Side-chain changes in a nanobody against a DUF6984 protein

The target, a DUF6984 domain-containing protein from the Rhizobium/Agrobacterium group: MTVIWRELTAAERQIIQRLVRHASHGNIPATWDSEHYRAAEIDAFGSIRLRPRDKADLAAGAAARPVASAYFDDKEKPDPYGPLVDIILFEAAGVLCELQICRSDGGAILREIEADGIFLITCYEQHG

The starting nanobody: EVQLVESGGGLVQAGGSLRLSCVASGIKRISLNMAWYRQPPGNERDWVATINGVRTFYADSVKGRFTVSRDNAKNTLYLQMNSLEPEDTATYYCWDAVNNIWGQGTLVTVSS

Co-folded model of the target and the binder:
Amino acid sequence: MTVIWRELTAAERQIIQRLVRHASHGNIPATWDSEHYRAAEIDAFGSIRLRPRDKADLAAGAAARPVASAYFDDKEKPDPYGPLVDIILFEAAGVLCELQICRSDGGAILREIEADGIFLITCYEQHG
Amino acid sequence: EVQLVESGGGLVQAGGSLRLSCVASGIKRISLNMAWYRQPPGNERDWVATINGVRTFYADSVKGRFTVSRDNAKNTLYLQMNSLEPEDTATYYCWDAVNNIWGQGTLVTVSS
């Protein structure tokens, strides 16, 4: 399968922007600029790999680690005790590398994720 | 209120295995996003593994050796640690990412 790099959607940009704002530890690179990144879709649930325009894919030896996470309630009738969409932003070597999206029960996502509907945004503690 | 209590730490020889447990009490909305961290002696706390219900994510240093899992009926998070190395010596903490709550930690010492 050929990897297709595209511009980020408005929703992707807004979701990532909100997560980056809550990553309070200063290791998120000053290079977050939504125009600087491209996206490649990696699953049917909306997960994307991220790559800066001026860089090759970060495969070589860099360890990915989570920087922030959030939830989204994709159900028509909200139910905070049922499954939620889990959203986790990853970085490697100071560069954003992946936005992981899946429902906590593994099921299909029932509606489009809206950035202003994500909640319980949490920053992962970072080393270094 | 949610409280997290880790157990299962101890002294083990290199190459050995341990299973850590983290029991959550306080019956509320048990987080579907839980993590393990570790703090080696004299060093900063660092991320080990995350579970978000059905997906698991691991730091490269433990990938293939450690397995995170949960038993929702028991409100318990587990960390199975195999092929332990002296570099795995640390205090291990569970973290509820949703409620931002840490356990007290359990010490794992791996002797060579």

The site spans target strands carrying Tyr71, Asp86, Ile88, Phe90, Gln100 and Cys102, with Ser104 and the stretch from Thr122 to His127 in loops. Numbering is sequential along each chain and follows no antibody scheme. None of these binders has been made or assayed; structures and outcomes alike are computed. Each variant is built from and compared with the incumbent, the best design so far.

What follows from N52S, F57Y and A97G together? In binder CDR2, Asn52 hydrogen-bonds to target Asp86 and touches Ile88, while Phe57 rests against target Ile88, Phe90 and Gln100. In CDR3, the Ala97 backbone hydrogen-bonds to target Thr122.

Result: Predicted affinity increases, and this variant becomes the incumbent. Ser52 and Gly97 keep those bonds, while Tyr57 keeps the ring contacts and adds a hydrogen bond to target Gln100. The binder's Gly53 backbone also gains a bond to target Asp86. No single change can be credited.

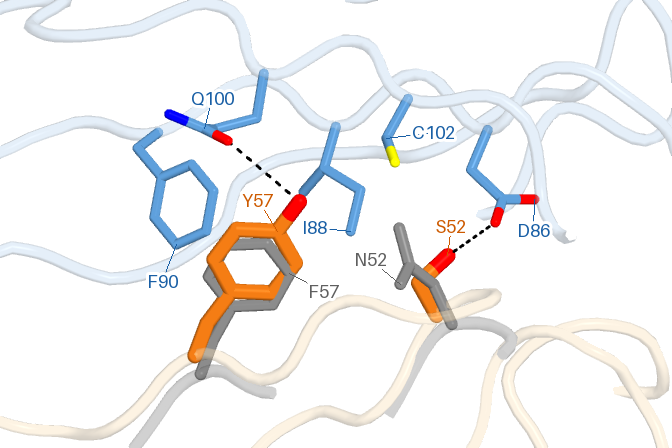
F57Y and N52S near target Asp86, Ile88, Phe90 and Gln100, with old side chains gray, new ones orange and target residues blue. Throughout, dashed lines are the polar contacts of just the one model drawn; the text goes by what most predictions agree on, which may be fewer bonds.

How does L32T fare? Leu32, in binder CDR1, lies against target Tyr71 and Ser104.

Result: Predicted binding is greatly reduced, so Leu32 stays. Threonine still touches Tyr71 and gains a hydrogen bond to target Asp86, but loses Ser104. The new bond apparently cannot replace leucine's larger nonpolar surface.

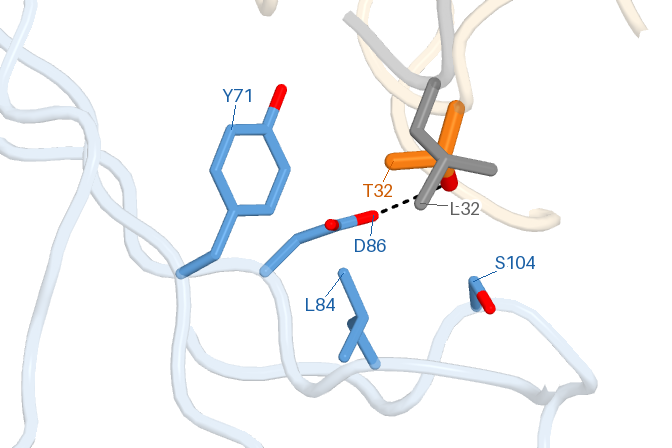
L32T beside target Tyr71, Asp86 and Ser104.

What about L32V, R55M and G97N? Binder Leu32 touches target Tyr71 and Ser104, and the Gly97 backbone bonds to target Thr122. Arg55, in CDR2, forms a salt bridge with target Asp43, hydrogen-bonds to Gln100 and touches Phe45 and Cys102.

Result: The modelled interface deteriorates, and the incumbent stands. Val32 retains only Tyr71, and Met55 only Cys102. Asn97 trades the backbone bond for hydrogen bonds to target Ser69 and Tyr71, while binder Asn33 loses its bonds to both. Competition for those partners may contribute, though the changes cannot be separated.

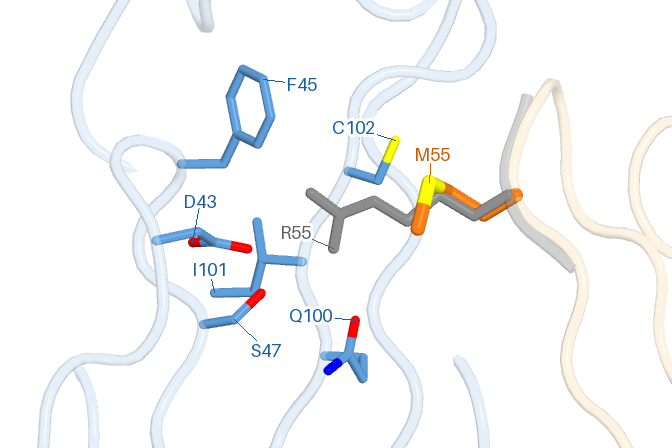
R55M among target Asp43, Phe45, Gln100 and Cys102.

What does T50V do? Thr50, in binder CDR2, hydrogen-bonds to target Tyr124.

Result: Predicted affinity decreases sharply, and the change is dropped. The binder cannot be placed reliably, so its new contacts are unknown. Valine has threonine's shape without its hydroxyl, suggesting that the polar group matters here.

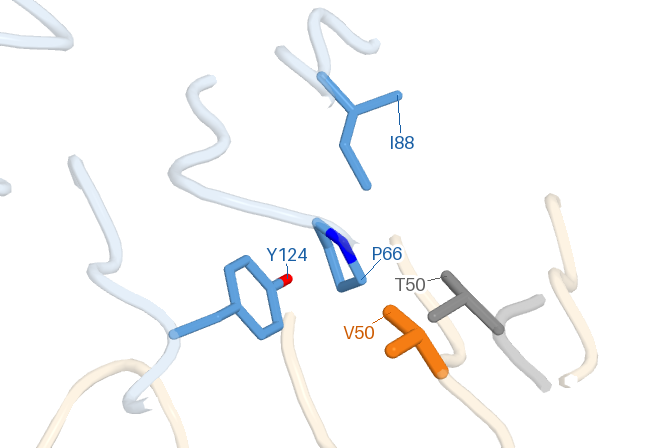
T50V near target Pro66, Ile88 and Tyr124.

How does Y57L compare? Binder Tyr57 covers target Ile88 and Phe90 and hydrogen-bonds to Gln100.

Result: The change is predicted to impair binding severely, leaving no dependable pose, and Tyr57 stays. Leucine is hydrophobic but probably lacks the reach and flat face that a ring offers this patch.

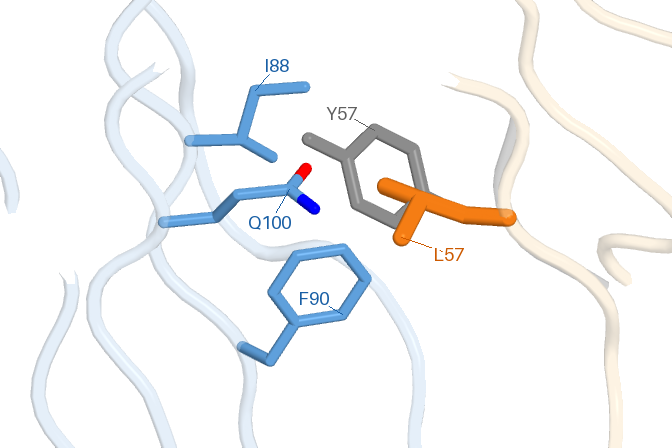
Y57L with target Ile88, Phe90 and Gln100.

What is the effect of R55Y? Binder Arg55 pairs with target Asp43 and contacts Phe45, Gln100 and Cys102.

Result: Predicted binding is much reduced, and the incumbent remains. No trustworthy arrangement of the complex emerges. A broad, rigid ring may fit poorly where arginine can bend.

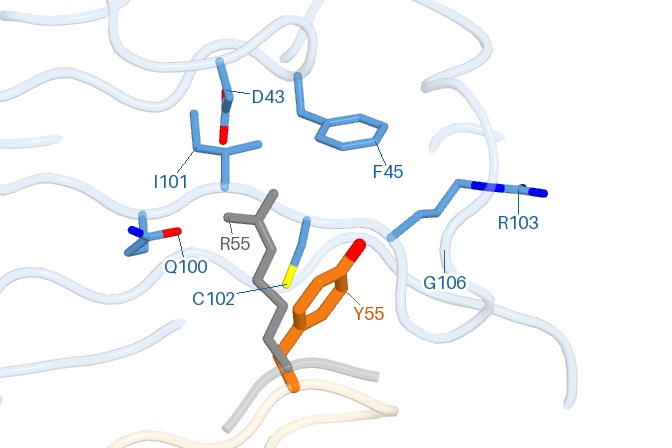
R55Y near target Asp43, Phe45, Gln100 and Cys102.

What happens with T50S? Binder Thr50 hydrogen-bonds to target Tyr124, and serine also carries a hydroxyl.

Result: Predicted affinity decreases steeply, the binder's placement becomes uncertain, and Thr50 stays. Together with T50V, this suggests that the position needs both threonine's hydroxyl and its branched shape.

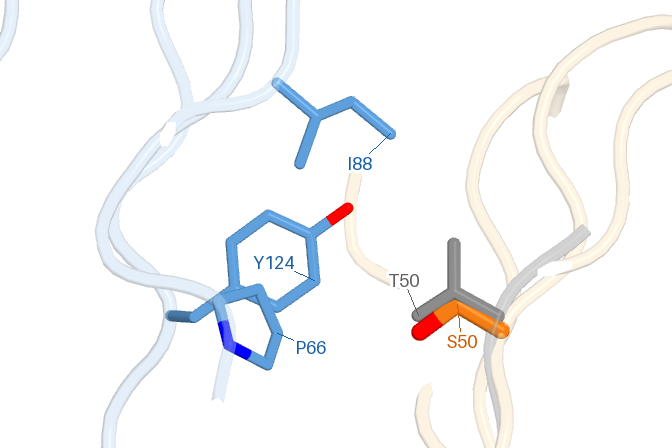
T50S beside target Pro66, Ile88 and Tyr124.

Where does G97E lead? Binder Gly97 meets target Thr122 through a backbone hydrogen bond.

Result: The modelled interface deteriorates badly, with no reliable pose, so Gly97 is retained. Such a close backbone approach may leave little room for a long, charged side chain.

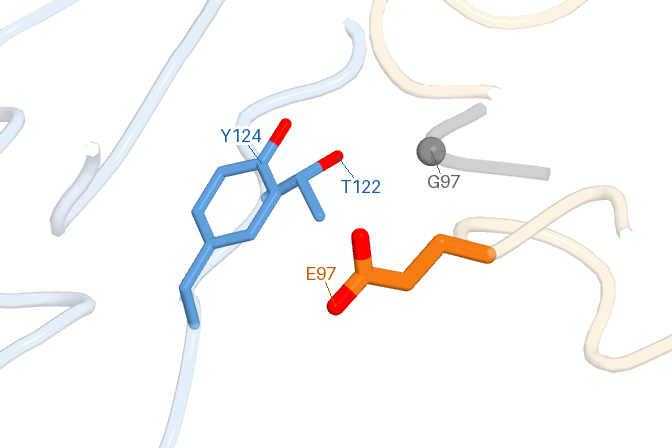
G97E next to target Thr122 and Tyr124.

How do L32D, G53E and V54I fare together? Binder Leu32 touches target Tyr71 and Ser104. In CDR2, the Gly53 backbone bonds to target Asp86, while Val54 shares a backbone hydrogen bond with target Ser104 and touches Asp105.

Result: The set is predicted to impair binding greatly and is discarded. The pose is too uncertain to read. Two new carboxylates near target Asp86 could be repelled, but no change is isolated.

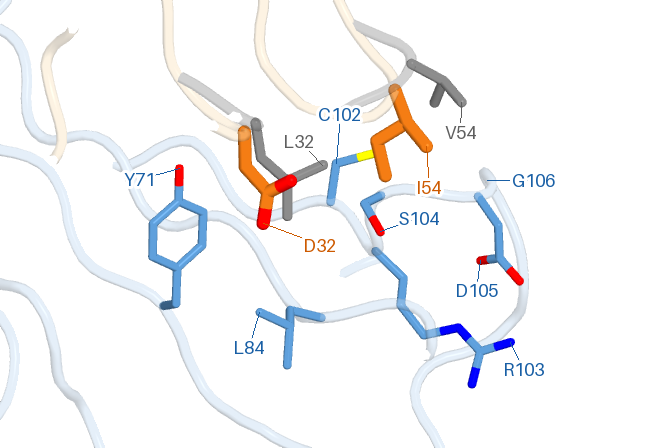
V54I and L32D near target Tyr71, Ser104 and Asp105, with the variant laid onto the earlier design's pose.

What if L32D comes with W95Y and V98L? Binder Leu32 contacts target Tyr71 and Ser104. In CDR3, Trp95 lies along target Thr122, Cys123 and Tyr124, and Val98 touches target Tyr71.

Result: Predicted affinity decreases markedly, no credible pose is found, and the incumbent holds. Burying a charge at position 32 or shrinking the ring at 95 might each be costly.

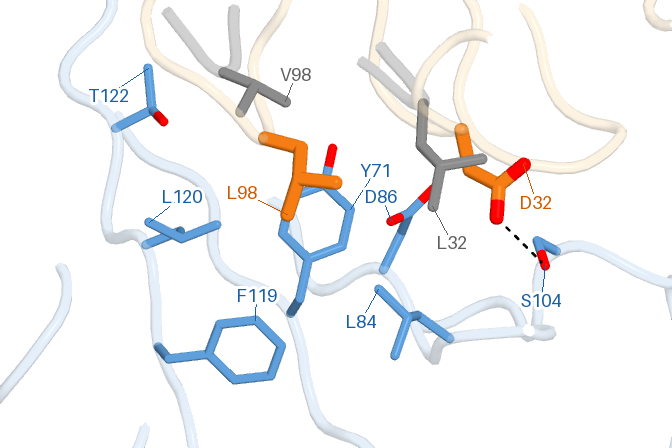
L32D and V98L among target Tyr71, Ser104, Leu120 and Thr122.

What does G53Q do? Binder Gly53 has no side chain, and its backbone hydrogen-bonds to target Asp86.

Result: Predicted binding is improved, making this the incumbent. Gln53 hydrogen-bonds to target Ser104 and the backbones of Gly82 and Leu84, and its own backbone bonds to target Tyr71. Neighbouring contacts shift, with binder Leu32 gaining a backbone bond to Tyr71 and binder Val54 losing its bond to Ser104. The neutral amide probably helps by reaching polar loop groups that glycine cannot.

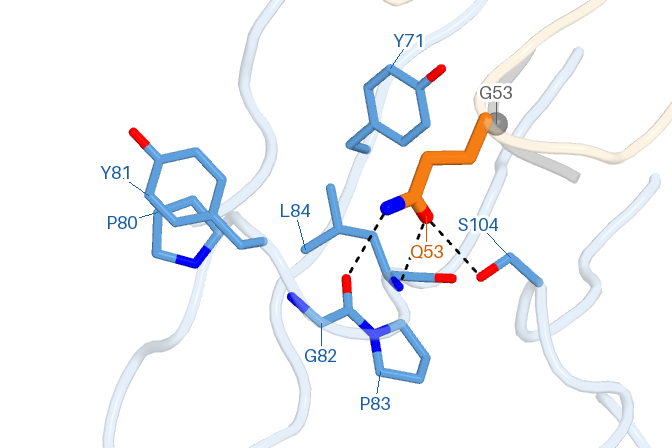
G53Q near target Tyr71, Gly82, Leu84 and Ser104, with the old binder laid onto the new pose.

What comes of L32P, S52R and V98I? Binder Leu32 and Ser52 both contact target Tyr71, and Ser52 hydrogen-bonds to target Asp86. Binder Val98 only grazes target Leu120 and Thr122.

Result: The modelled interface deteriorates greatly, and none is kept. Pro32 preserves the Tyr71 contacts, Ile98 meets Leu120, and Arg52 forms a salt bridge with Asp86 and bonds to target Ser69 and Ala70. However, binder Asn33 and Thr50 lose their bonds to target Tyr71 and Tyr124, respectively. Arginine's bulk may displace its neighbours, though proline could also distort CDR1.

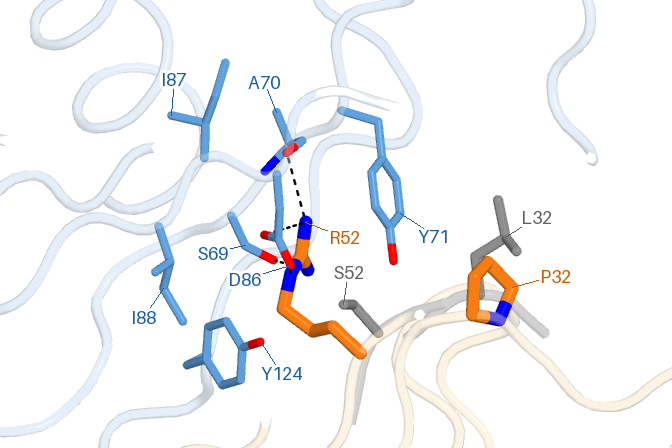
S52R and L32P with target Ser69, Ala70, Tyr71 and Asp86.

How do S52T, Y57L and W95M compare? Binder Ser52 contacts target Tyr71 and Asp86; Tyr57 rests on target Ile88, Phe90 and Gln100; and Trp95 spans target Thr122 to Tyr124.

Result: Predicted binding is severely reduced, without a dependable pose, and the incumbent stays. Removing two aromatic rings probably costs packing. Y57L is damaging alone in an earlier design, so this says little about the other two changes.

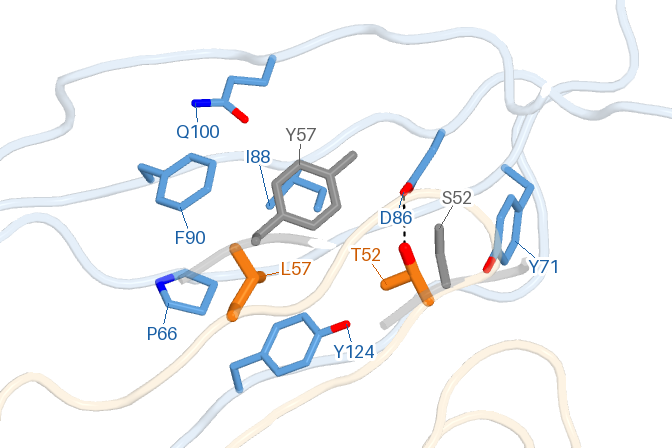
Y57L and S52T near target Tyr71, Asp86, Ile88 and Phe90.

What happens with R55L? In the incumbent, binder Arg55 hydrogen-bonds to target Gln100 and touches Cys102, but no longer pairs with Asp43.

Result: The change is predicted to improve binding and is carried forward. Leu55 gives up the hydrogen bond and settles against target Asp86, Cys102 and Ser104. A compact, branched nonpolar group seems to fit better than arginine. The earlier tyrosine and methionine variants differ both in shape and in lacking binder Gln53.

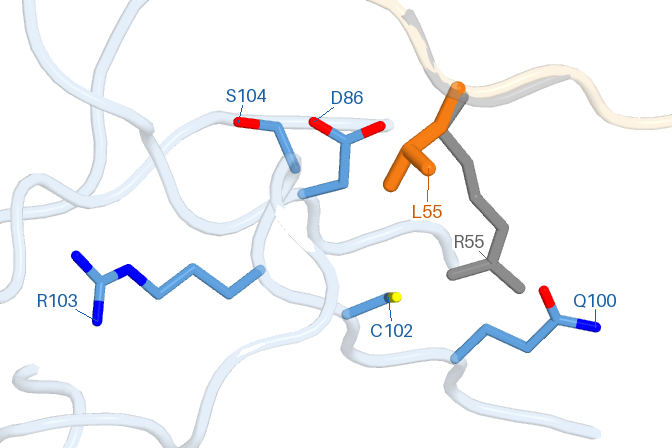
R55L beside target Asp86, Gln100, Cys102 and Ser104.

What is the effect of Y57W? Binder Tyr57 now hydrogen-bonds to target Asp86 and lies against it and Ile88.

Result: Predicted binding is essentially unchanged, so Tyr57 stays. Tryptophan reaches target Phe90 and bonds to Gln100 instead of Asp86, while binder Thr50 exchanges its hydrogen bond to target Tyr124 for simple contact. Gains and losses appear to balance.

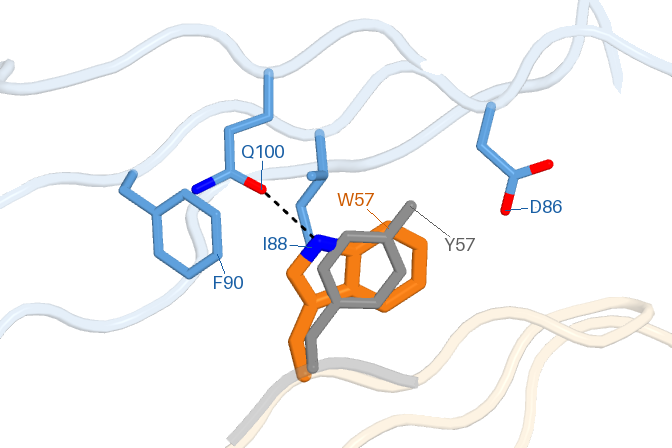
Y57W with target Asp86, Ile88, Phe90 and Gln100.

How does S52A fare? Binder Ser52 touches target Tyr71 and hydrogen-bonds to Asp86.

Result: Predicted affinity stays about level, and the incumbent keeps Ser52. Alanine holds the Tyr71 contact without the hydrogen bond, suggesting that small size matters more here than the hydroxyl.

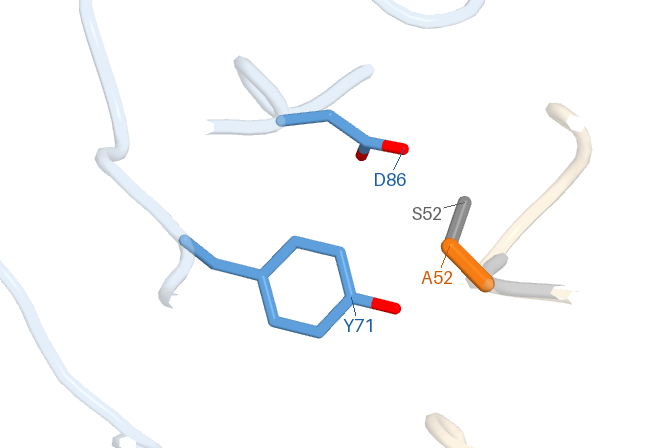
S52A next to target Tyr71 and Asp86.

The best design overall carries N52S, G53Q, R55L, F57Y and A97G. Its predicted binding is greatly improved over the start, and its interface is modelled with confidence.

Its sequence: EVQLVESGGGLVQAGGSLRLSCVASGIKRISLNMAWYRQPPGNERDWVATISQVLTYYADSVKGRFTVSRDNAKNTLYLQMNSLEPEDTATYYCWDGVNNIWGQGTLVTVSS

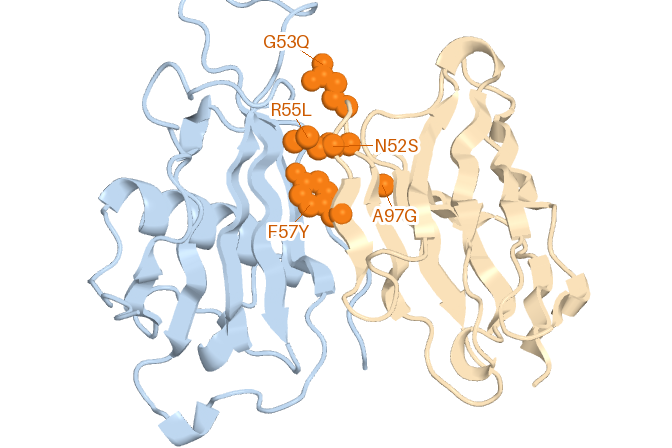
The whole final complex, with the target pale blue, the binder pale orange and side chains that differ from the start as orange spheres.

Against this target, the predictions favor a binder CDR2 with threonine at 50 facing target Tyr124, serine or alanine at 52, glutamine at 53 reaching target Leu84 and Ser104, leucine at 55 against target Cys102, and an aromatic ring at 57 over target Ile88. They also favor leucine at 32 against target Tyr71 and a small residue at 97. Binder Trp95 covers target Thr122 to Tyr124, though its contribution is never isolated. Binder Asn33 bonds to target Tyr71 and Thr122, and framework Tyr37, Arg45 and Trp102 surround target Glu125, but these positions are never varied.

The predictions disfavor threonine at binder position 32, valine or serine at 50, tyrosine at 55, leucine at 57 and glutamate at 97. On the weaker evidence of combined changes, they also disfavor acidic residues at 32 and 53 and a bulky one at 52. An added hydrogen bond or salt bridge does not ensure higher predicted affinity, and side-chain shape appears to matter at least as much.